Researcher: An arginine stands out on one strand of our target, a DUF1573 domain-containing protein from Rikenellaceae, where it meets acidic, aromatic and basic side chains of a 65-residue minibinder.

The target is: MLRDFVYIVAAALMMVSCGGRQTQYATASHPVDLRTITIDNESAERGVSDTLRLGRLHSGEVIAKTIRVKNESDEPVVLTRHHVSCGCLSVQYDRKPIAKDQSGDINIKFDSRTMNGLQLKTLVLYFAEKGRPMRIFIEAEVE

The starting binder is: PPLTEEEREDIKSRIEFLGFELPGAPEAERVERLKDRFYGGQVSSEEFYRELQELYEEYKRRRAQ

A model of the two together, with the target as the first chain:
Amino acid sequence: MLRDFVYIVAAALMMVSCGGRQTQYATASHPVDLRTITIDNESAERGVSDTLRLGRLHSGEVIAKTIRVKNESDEPVVLTRHHVSCGCLSVQYDRKPIAKDQSGDINIKFDSRTMNGLQLKTLVLYFAEKGRPMRIFIEAEVE
Amino acid sequence: PPLTEEEREDIKSRIEFLGFELPGAPEAERVERLKDRFYGGQVSSEEFYRELQELYEEYKRRRAQ
Repeated sequence: MLRDFVYIVAAALMMVSCGGRQTQYATASHPVDLRTITIDNESAERGVSDTLRLGRLHSGEVIAKTIRVKNESDEPVVLTRHHVSCGCLSVQYDRKPIAKDQSGDINIKFDSRTMNGLQLKTLVLYFAEKGRPMRIFIEAEVE
Repeated sequence: PPLTEEEREDIKSRIEFLGFELPGAPEAERVERLKDRFYGGQVSSEEFYRELQELYEEYKRRRAQ
């Protein structure tokens, strides 16, 4: 019940920053990053979420991230619409069905223009038939 | 003045983020109480953001542990 943000932080730092200290804190443009989220029968019922931790940004930077959705469930995954908590987020994805054992990409851009301080943004992606929506949280500190 | 749609979405998003990131911790209980106080009209937007920033800093410290 209590714990284990240590594991999450360590994994996130290795995935986001990759040991080159300060790579997570922007100096110029940020490379495209890829994360894979797997949807199986259980997670489709329970709901899927992930957090993109962008770290510290200078206001005006645009960060691009790709989430790859791999369908390991017995039903097609079809993303039909989305909701963003802020116009700072732009999102693109294919509406074609993702068949079992196939993948599709969700491309996300976060524009930090006119922002300062802590930013906690939300992207909700809806499926055509059933299953809980996917929630992607975006965390950034803008200076 | 009433909240704009952008302000309402921002507040909702911050509550949702911490609600997902703080399961089962004392901070999660504090986020829920802050949510109820804000939507119940007991705290202003300024008070909400101040308290939320404090909660976020505690979350970050625990995350770094």

How do they fit together?

Modeller: Every structure and outcome here is a prediction, with no affinity measurement behind it. That arginine, target R53, meets binder E21 from helix 1 and Y59 and R63 from helix 3. Helix 1 lies across the target's strands, with binder F17 and F20 against target F137.

Researcher: What affinity change is expected from Y to W at binder position 59?

Modeller: A large predicted decrease. Binder Y59 hydrogen-bonds to target R53, whereas the variant has no reliable bound arrangement. Tryptophan is bulkier and lacks the hydroxyl, and either difference could be responsible.

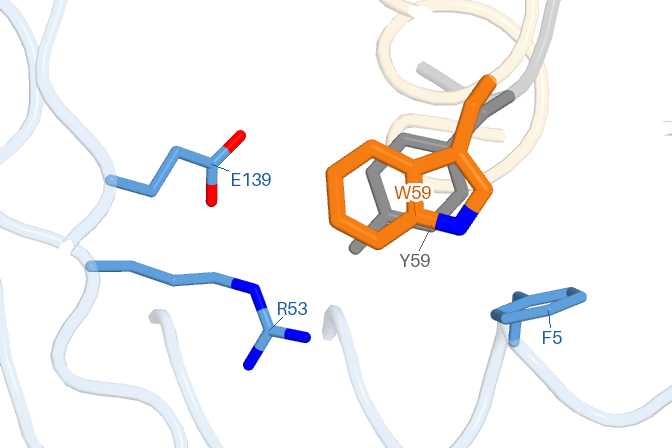
Y to W at position 59, overlaid on the earlier pose, with the old side chain gray, the new one orange, and target F5, R53 and E139 blue. Each close-up shows one of several predicted models, with close polar atoms joined by dashes; the text counts only contacts that most of the models share.

Researcher: Does L to Y at binder position 22 compromise recognition of the target?

Modeller: Yes, predicted recognition suffers badly. L22 sits in a loop without lasting target contact, yet with tyrosine the binder cannot be placed confidently. The contacts do not explain this.

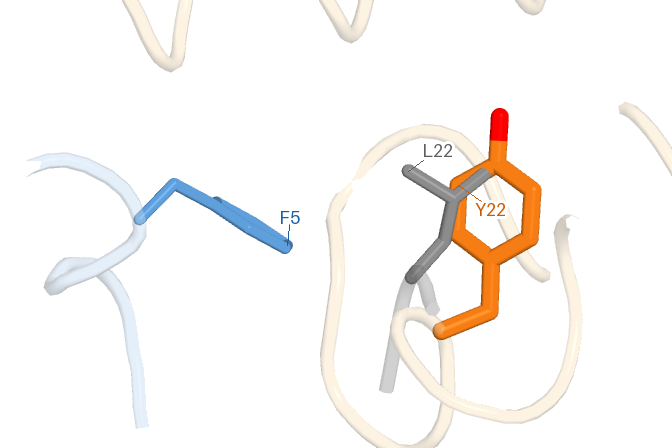
L to Y at position 22, overlaid on the earlier pose, with target F5.

Researcher: Is E to D at binder position 21 tolerated without loss of affinity?

Modeller: No, much of the predicted affinity is lost. E21 hydrogen-bonds to target T51 and forms a salt bridge with target R53; with aspartate, the docking becomes uncertain. The charge is the same but the side chain is one carbon shorter, which suggests reach matters.

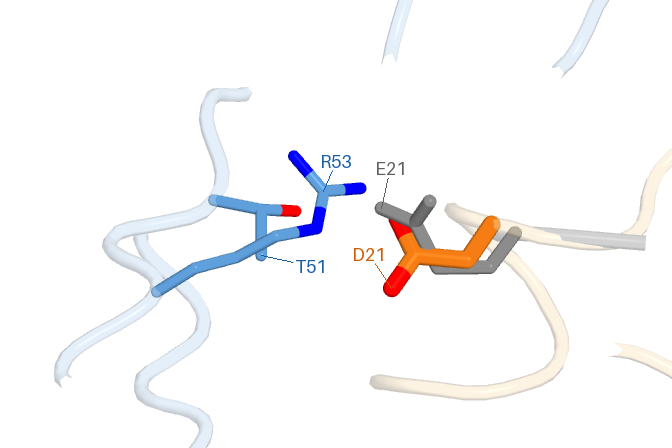
E to D at position 21, overlaid on the earlier pose, with target T51 and R53.

Researcher: Is binding enhanced by E to S at that position?

Modeller: No, modelled binding is greatly diminished, and no dependable complex emerges. Serine can hydrogen-bond, but it is probably too short to reach target T51 and has no charge to pair with target R53.

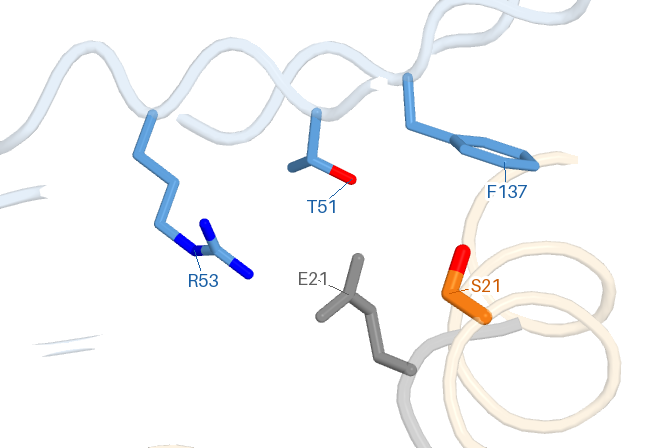
E to S at position 21, overlaid on the earlier pose, with target T51, R53 and F137.

Researcher: Tell me whether E to N at binder position 9 gains or loses affinity.

Modeller: It is predicted to lose a great deal. E9, in helix 1, hydrogen-bonds to target H83 and rests against target S85. The variant's placement is unresolved, but the shorter, neutral asparagine may be unable to hold those contacts.

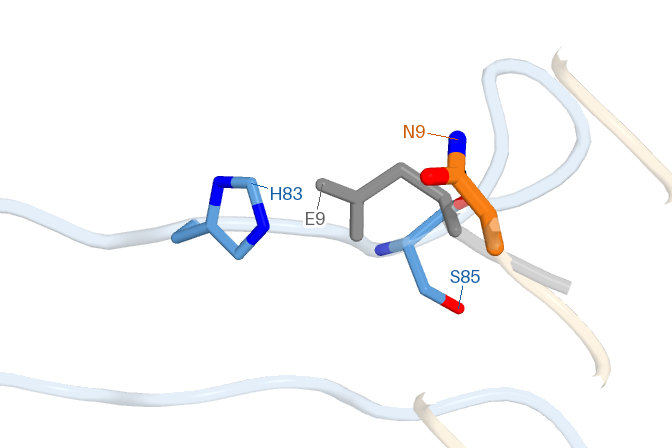
E to N at position 9, with target H83 and S85.

Researcher: Predict the consequence of S to A at binder position 13 for target engagement.

Modeller: Essentially no change is expected. S13, in helix 1, hydrogen-bonds to the backbone of target L120 and T122 and to the T122 side chain. Alanine gives up those bonds but still touches target K121, while binder E9 slips off target S85. The hydroxyl seems dispensable, perhaps because its bonds only repay the cost of shedding water. The starting sequence remains the best design so far.

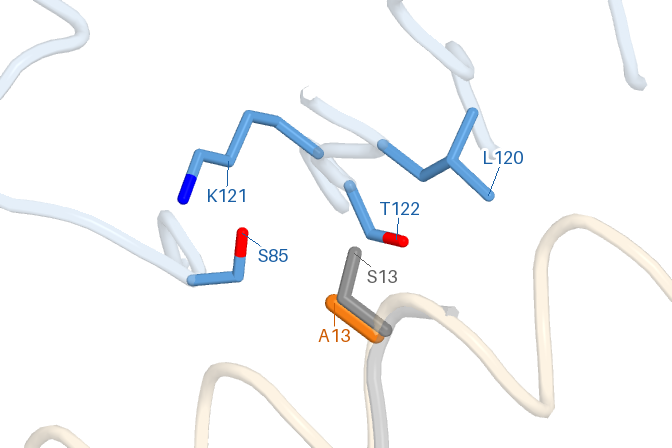
S to A at position 13, with target S85, L120, K121 and T122.

Researcher: What is the expected affinity change for R to K at binder position 63?

Modeller: A steep predicted decrease. R63 forms a salt bridge with target E139 and lies against target R53 despite their like charges. Lysine yields no trustworthy pose, so positive charge alone appears insufficient. Arginine's flat guanidinium group can stack on another arginine, which may be what suits this spot.

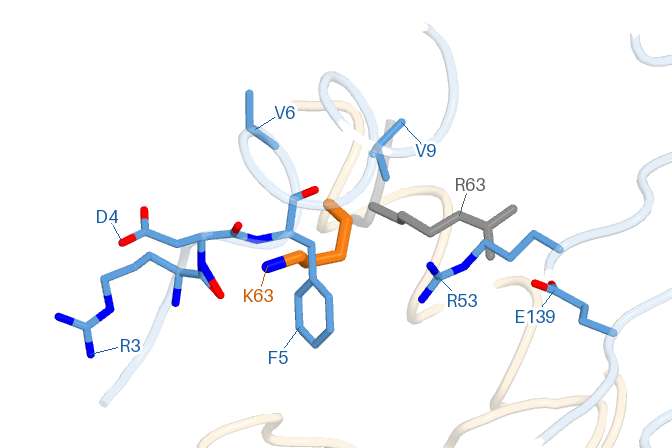
R to K at position 63, overlaid on the earlier pose, with target residues including R53 and E139.

Researcher: Does R to M at binder position 62 compromise recognition?

Modeller: Yes, severely, in the prediction. R62, in helix 3, has no persistent target partner, and the methionine variant has no clear binding mode. Lost charge might affect the binder itself, but the contacts give no answer.

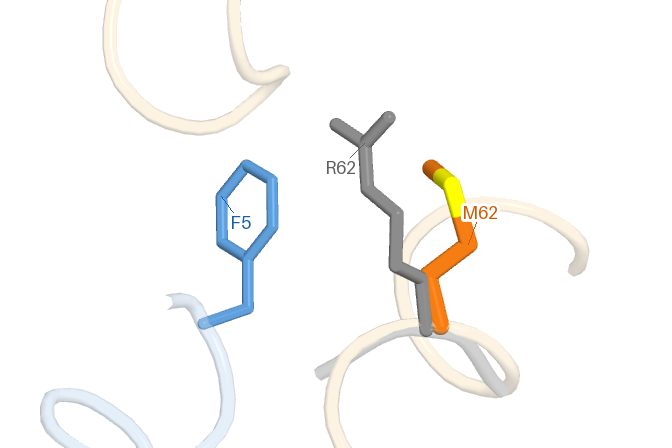
R to M at position 62, overlaid on the earlier pose, with target F5.

Researcher: Is D to Y at binder position 10 tolerated?

Modeller: No, computed affinity falls sharply. D10, in helix 1, makes a salt bridge with target K121, and with tyrosine the complex is poorly defined. A large neutral ring cannot replace that charge pair and may also crowd the site.

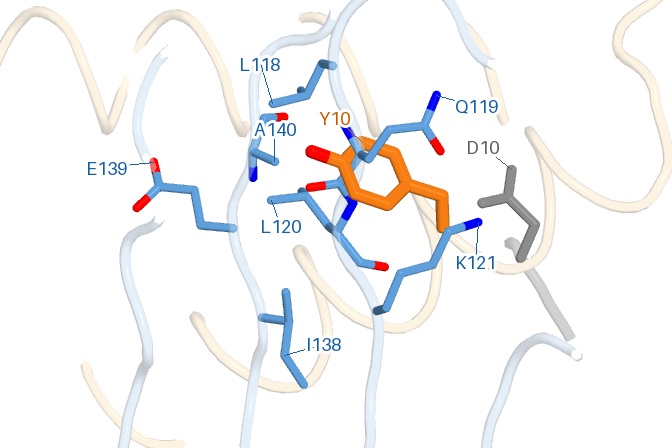
D to Y at position 10, overlaid on the earlier pose, with target residues including L118, L120 and K121.

Researcher: Is binding enhanced by S to D at binder position 44?

Modeller: Yes, predicted binding is enhanced, and this becomes the best design so far. Neither residue at this loop position keeps contact with the target. Elsewhere, binder S13 gains a hydrogen bond to target S85 and loses its bond to the target L120 backbone. That exchange does not clearly explain the gain, which is presumably indirect. D44 is carried forward.

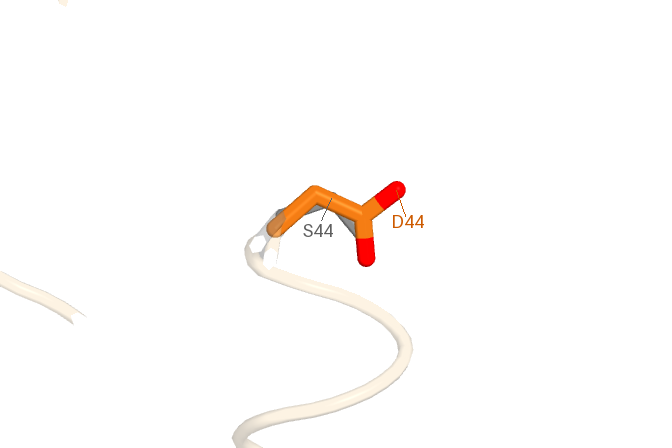
S to D at position 44, with no target residue close enough to draw.

Researcher: Does E to M at binder position 9 gain or lose affinity?

Modeller: It loses predicted affinity. Methionine only grazes target H83, V84 and S85, without glutamate's hydrogen bond to H83. Target L120 gains a backbone bond from binder S13 and contact with binder L18, but S13 leaves target K121 and binder Y59 loses its bond to target R53. Together with the asparagine result, this suggests the position favors a long, acidic side chain.

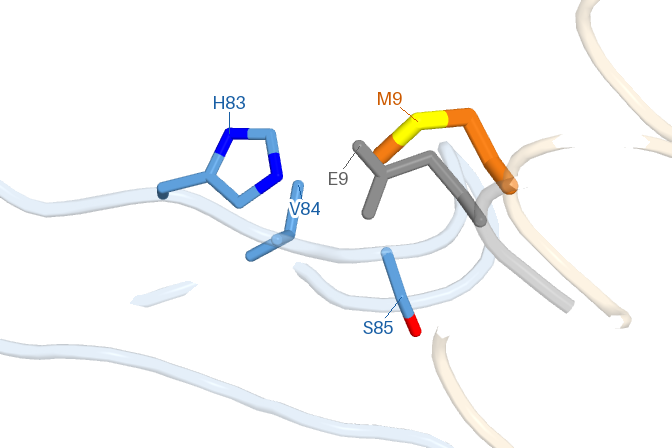
E to M at position 9, with target H83, V84 and S85.

Researcher: Predict what R to Q at binder position 63 does to engagement.

Modeller: Much weaker engagement is expected. No convincing bound structure replaces the one in which arginine meets target R53 and E139. Glutamine is polar but shorter and neutral, so the missing salt bridge is plausibly part of the cost.

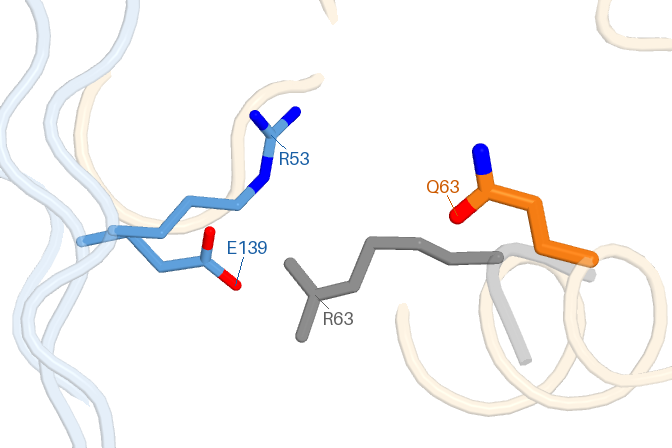
R to Q at position 63, overlaid on the earlier pose, with target R53 and E139.

Researcher: What affinity change is expected from R to E at that position?

Modeller: A large computed decrease, with the binder's placement left in doubt. Glutamate could in principle pair with target R53, but it would also put a negative charge near target E139, arginine's former partner, probably turning attraction into repulsion.

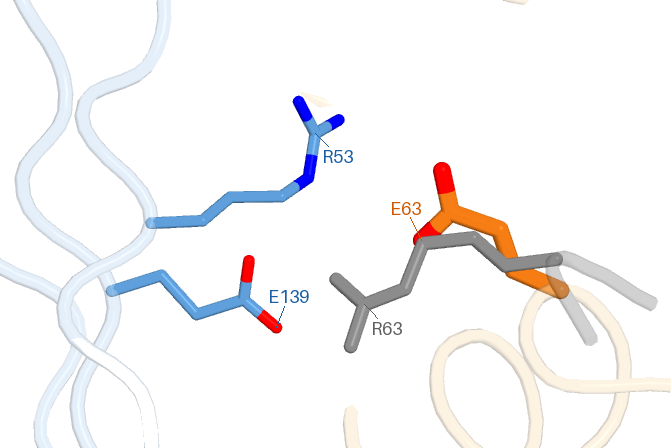
R to E at position 63, overlaid on the earlier pose, with target R53 and E139.

Researcher: Does S to T at binder position 13 compromise recognition?

Modeller: Yes, modelled recognition is heavily compromised. Threonine keeps contact with target K121 and the bond to the T122 side chain, and touches L120, but loses serine's bonds to target S85 and the T122 backbone. Binder D10 also loses its salt bridge with target K121, binder Y56 no longer rests on target E139, and binder E57 parts from the like-charged target E141. Since alanine is tolerated, I suspect threonine's extra methyl group shifts the helix.

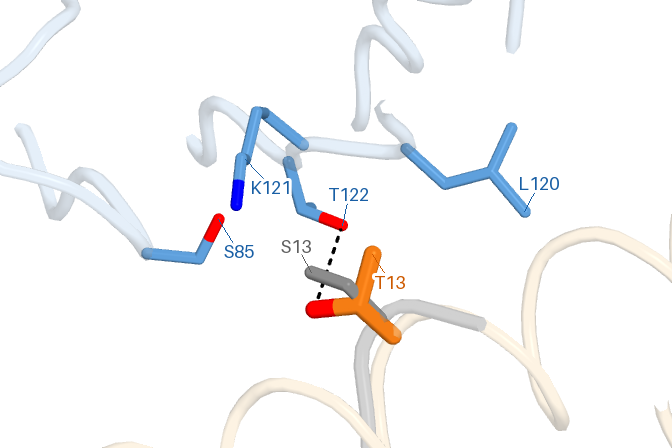
S to T at position 13, with target S85, L120, K121 and T122.

Researcher: Is G to A at binder position 19 tolerated without loss of affinity?

Modeller: Yes, and predicted affinity even improves. Neither residue steadily touches the target, so contacts do not account for it. Alanine favors helices more than glycine does and may steady helix 1 amid binder F17, F20 and E21. A19 joins D44 in the best design so far.

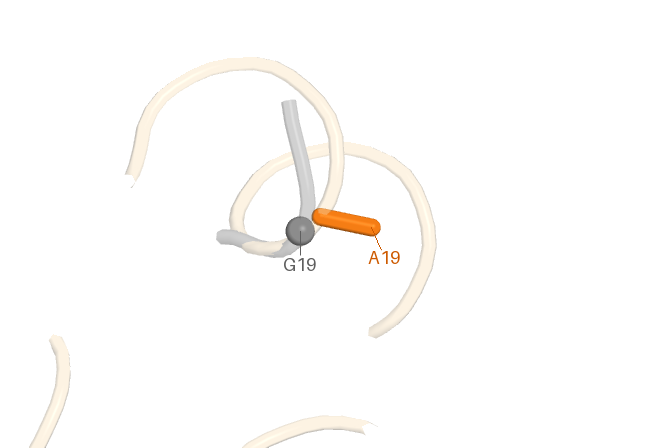
G to A at position 19, with no target residue close enough to draw.

Researcher: On that background, is binding enhanced by E to D at binder position 21?

Modeller: No, predicted binding is again greatly diminished. Aspartate keeps the salt bridge with target R53 but loses the hydrogen bond to target T51. Binder E9 and S13 lose their packing against target S85 and K121, respectively, and a salt bridge between binder E16 and target R135 disappears. Reaching R53 with a shorter side chain may pull the helix out of position.

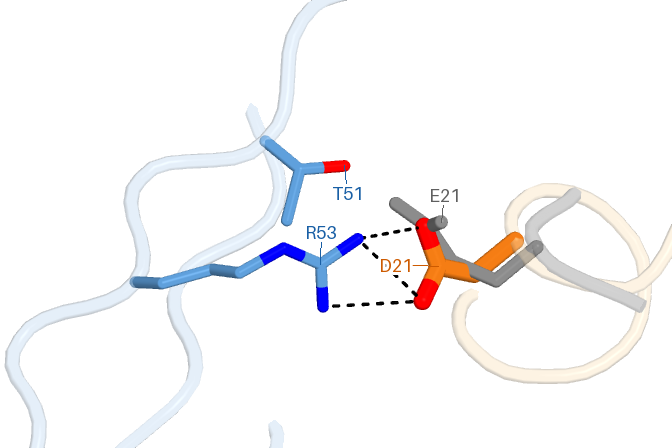
E to D at position 21, with target T51 and R53.

Researcher: Tell me whether R to Y at binder position 63 gains or loses affinity.

Modeller: It loses predicted affinity by a wide margin. Where arginine engages target R53 and E139, tyrosine makes no lasting contact. A flat side chain without the charge apparently cannot stand in, just as lysine's charge without the flat group cannot.

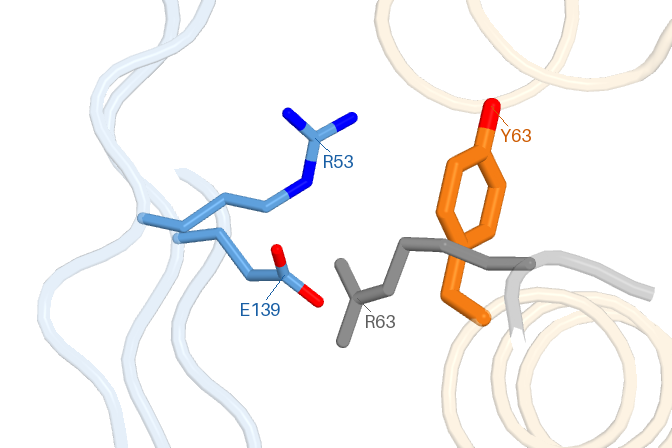
R to Y at position 63, with target R53 and E139.

Researcher: Which design is best overall?

Modeller: The one carrying the substitutions S to D at position 44 and G to A at position 19. It is predicted to be far better than the start, with a confidently modelled interface.

Its sequence is: PPLTEEEREDIKSRIEFLAFELPGAPEAERVERLKDRFYGGQVDSEEFYRELQELYEEYKRRRAQ

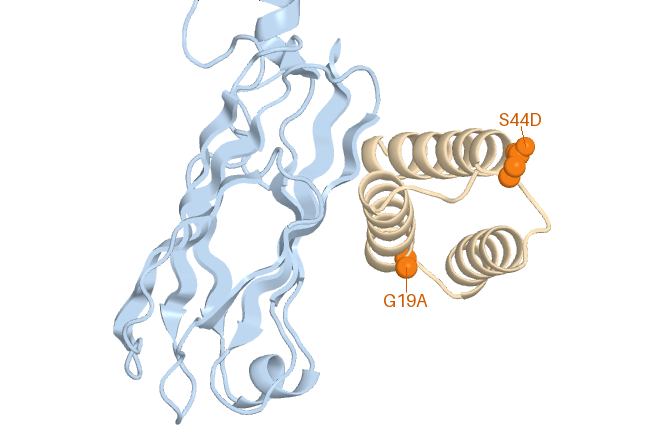
The final complex, with the target pale blue, the binder pale orange, and the substituted side chains A19 and D44 as orange spheres.

Researcher: What does this target want from a binder?

Modeller: The predictions favor an aromatic core ringed by well-fitted polar side chains. Binder F17 and F20 cover the target patch around L120 and F137, and binder Y56 meets target L118 and E139, although no variant tests these positions.

On helix 1, they favor glutamate at 9 for target H83, aspartate at 10 for target K121, a small serine or alanine at 13, and glutamate's full reach at 21 for target T51 and R53. On helix 3, they favor tyrosine at 59 and arginine at 63, both engaging target R53 and E139.

They argue against shortening or neutralizing those acids, branching at 13, enlarging 59, or replacing R63, even with lysine. Binder L22 and R62 also look worth keeping despite having no steady target contact. The predicted gains come from outside the contact surface, with alanine in the helix at 19 and aspartate in the loop at 44.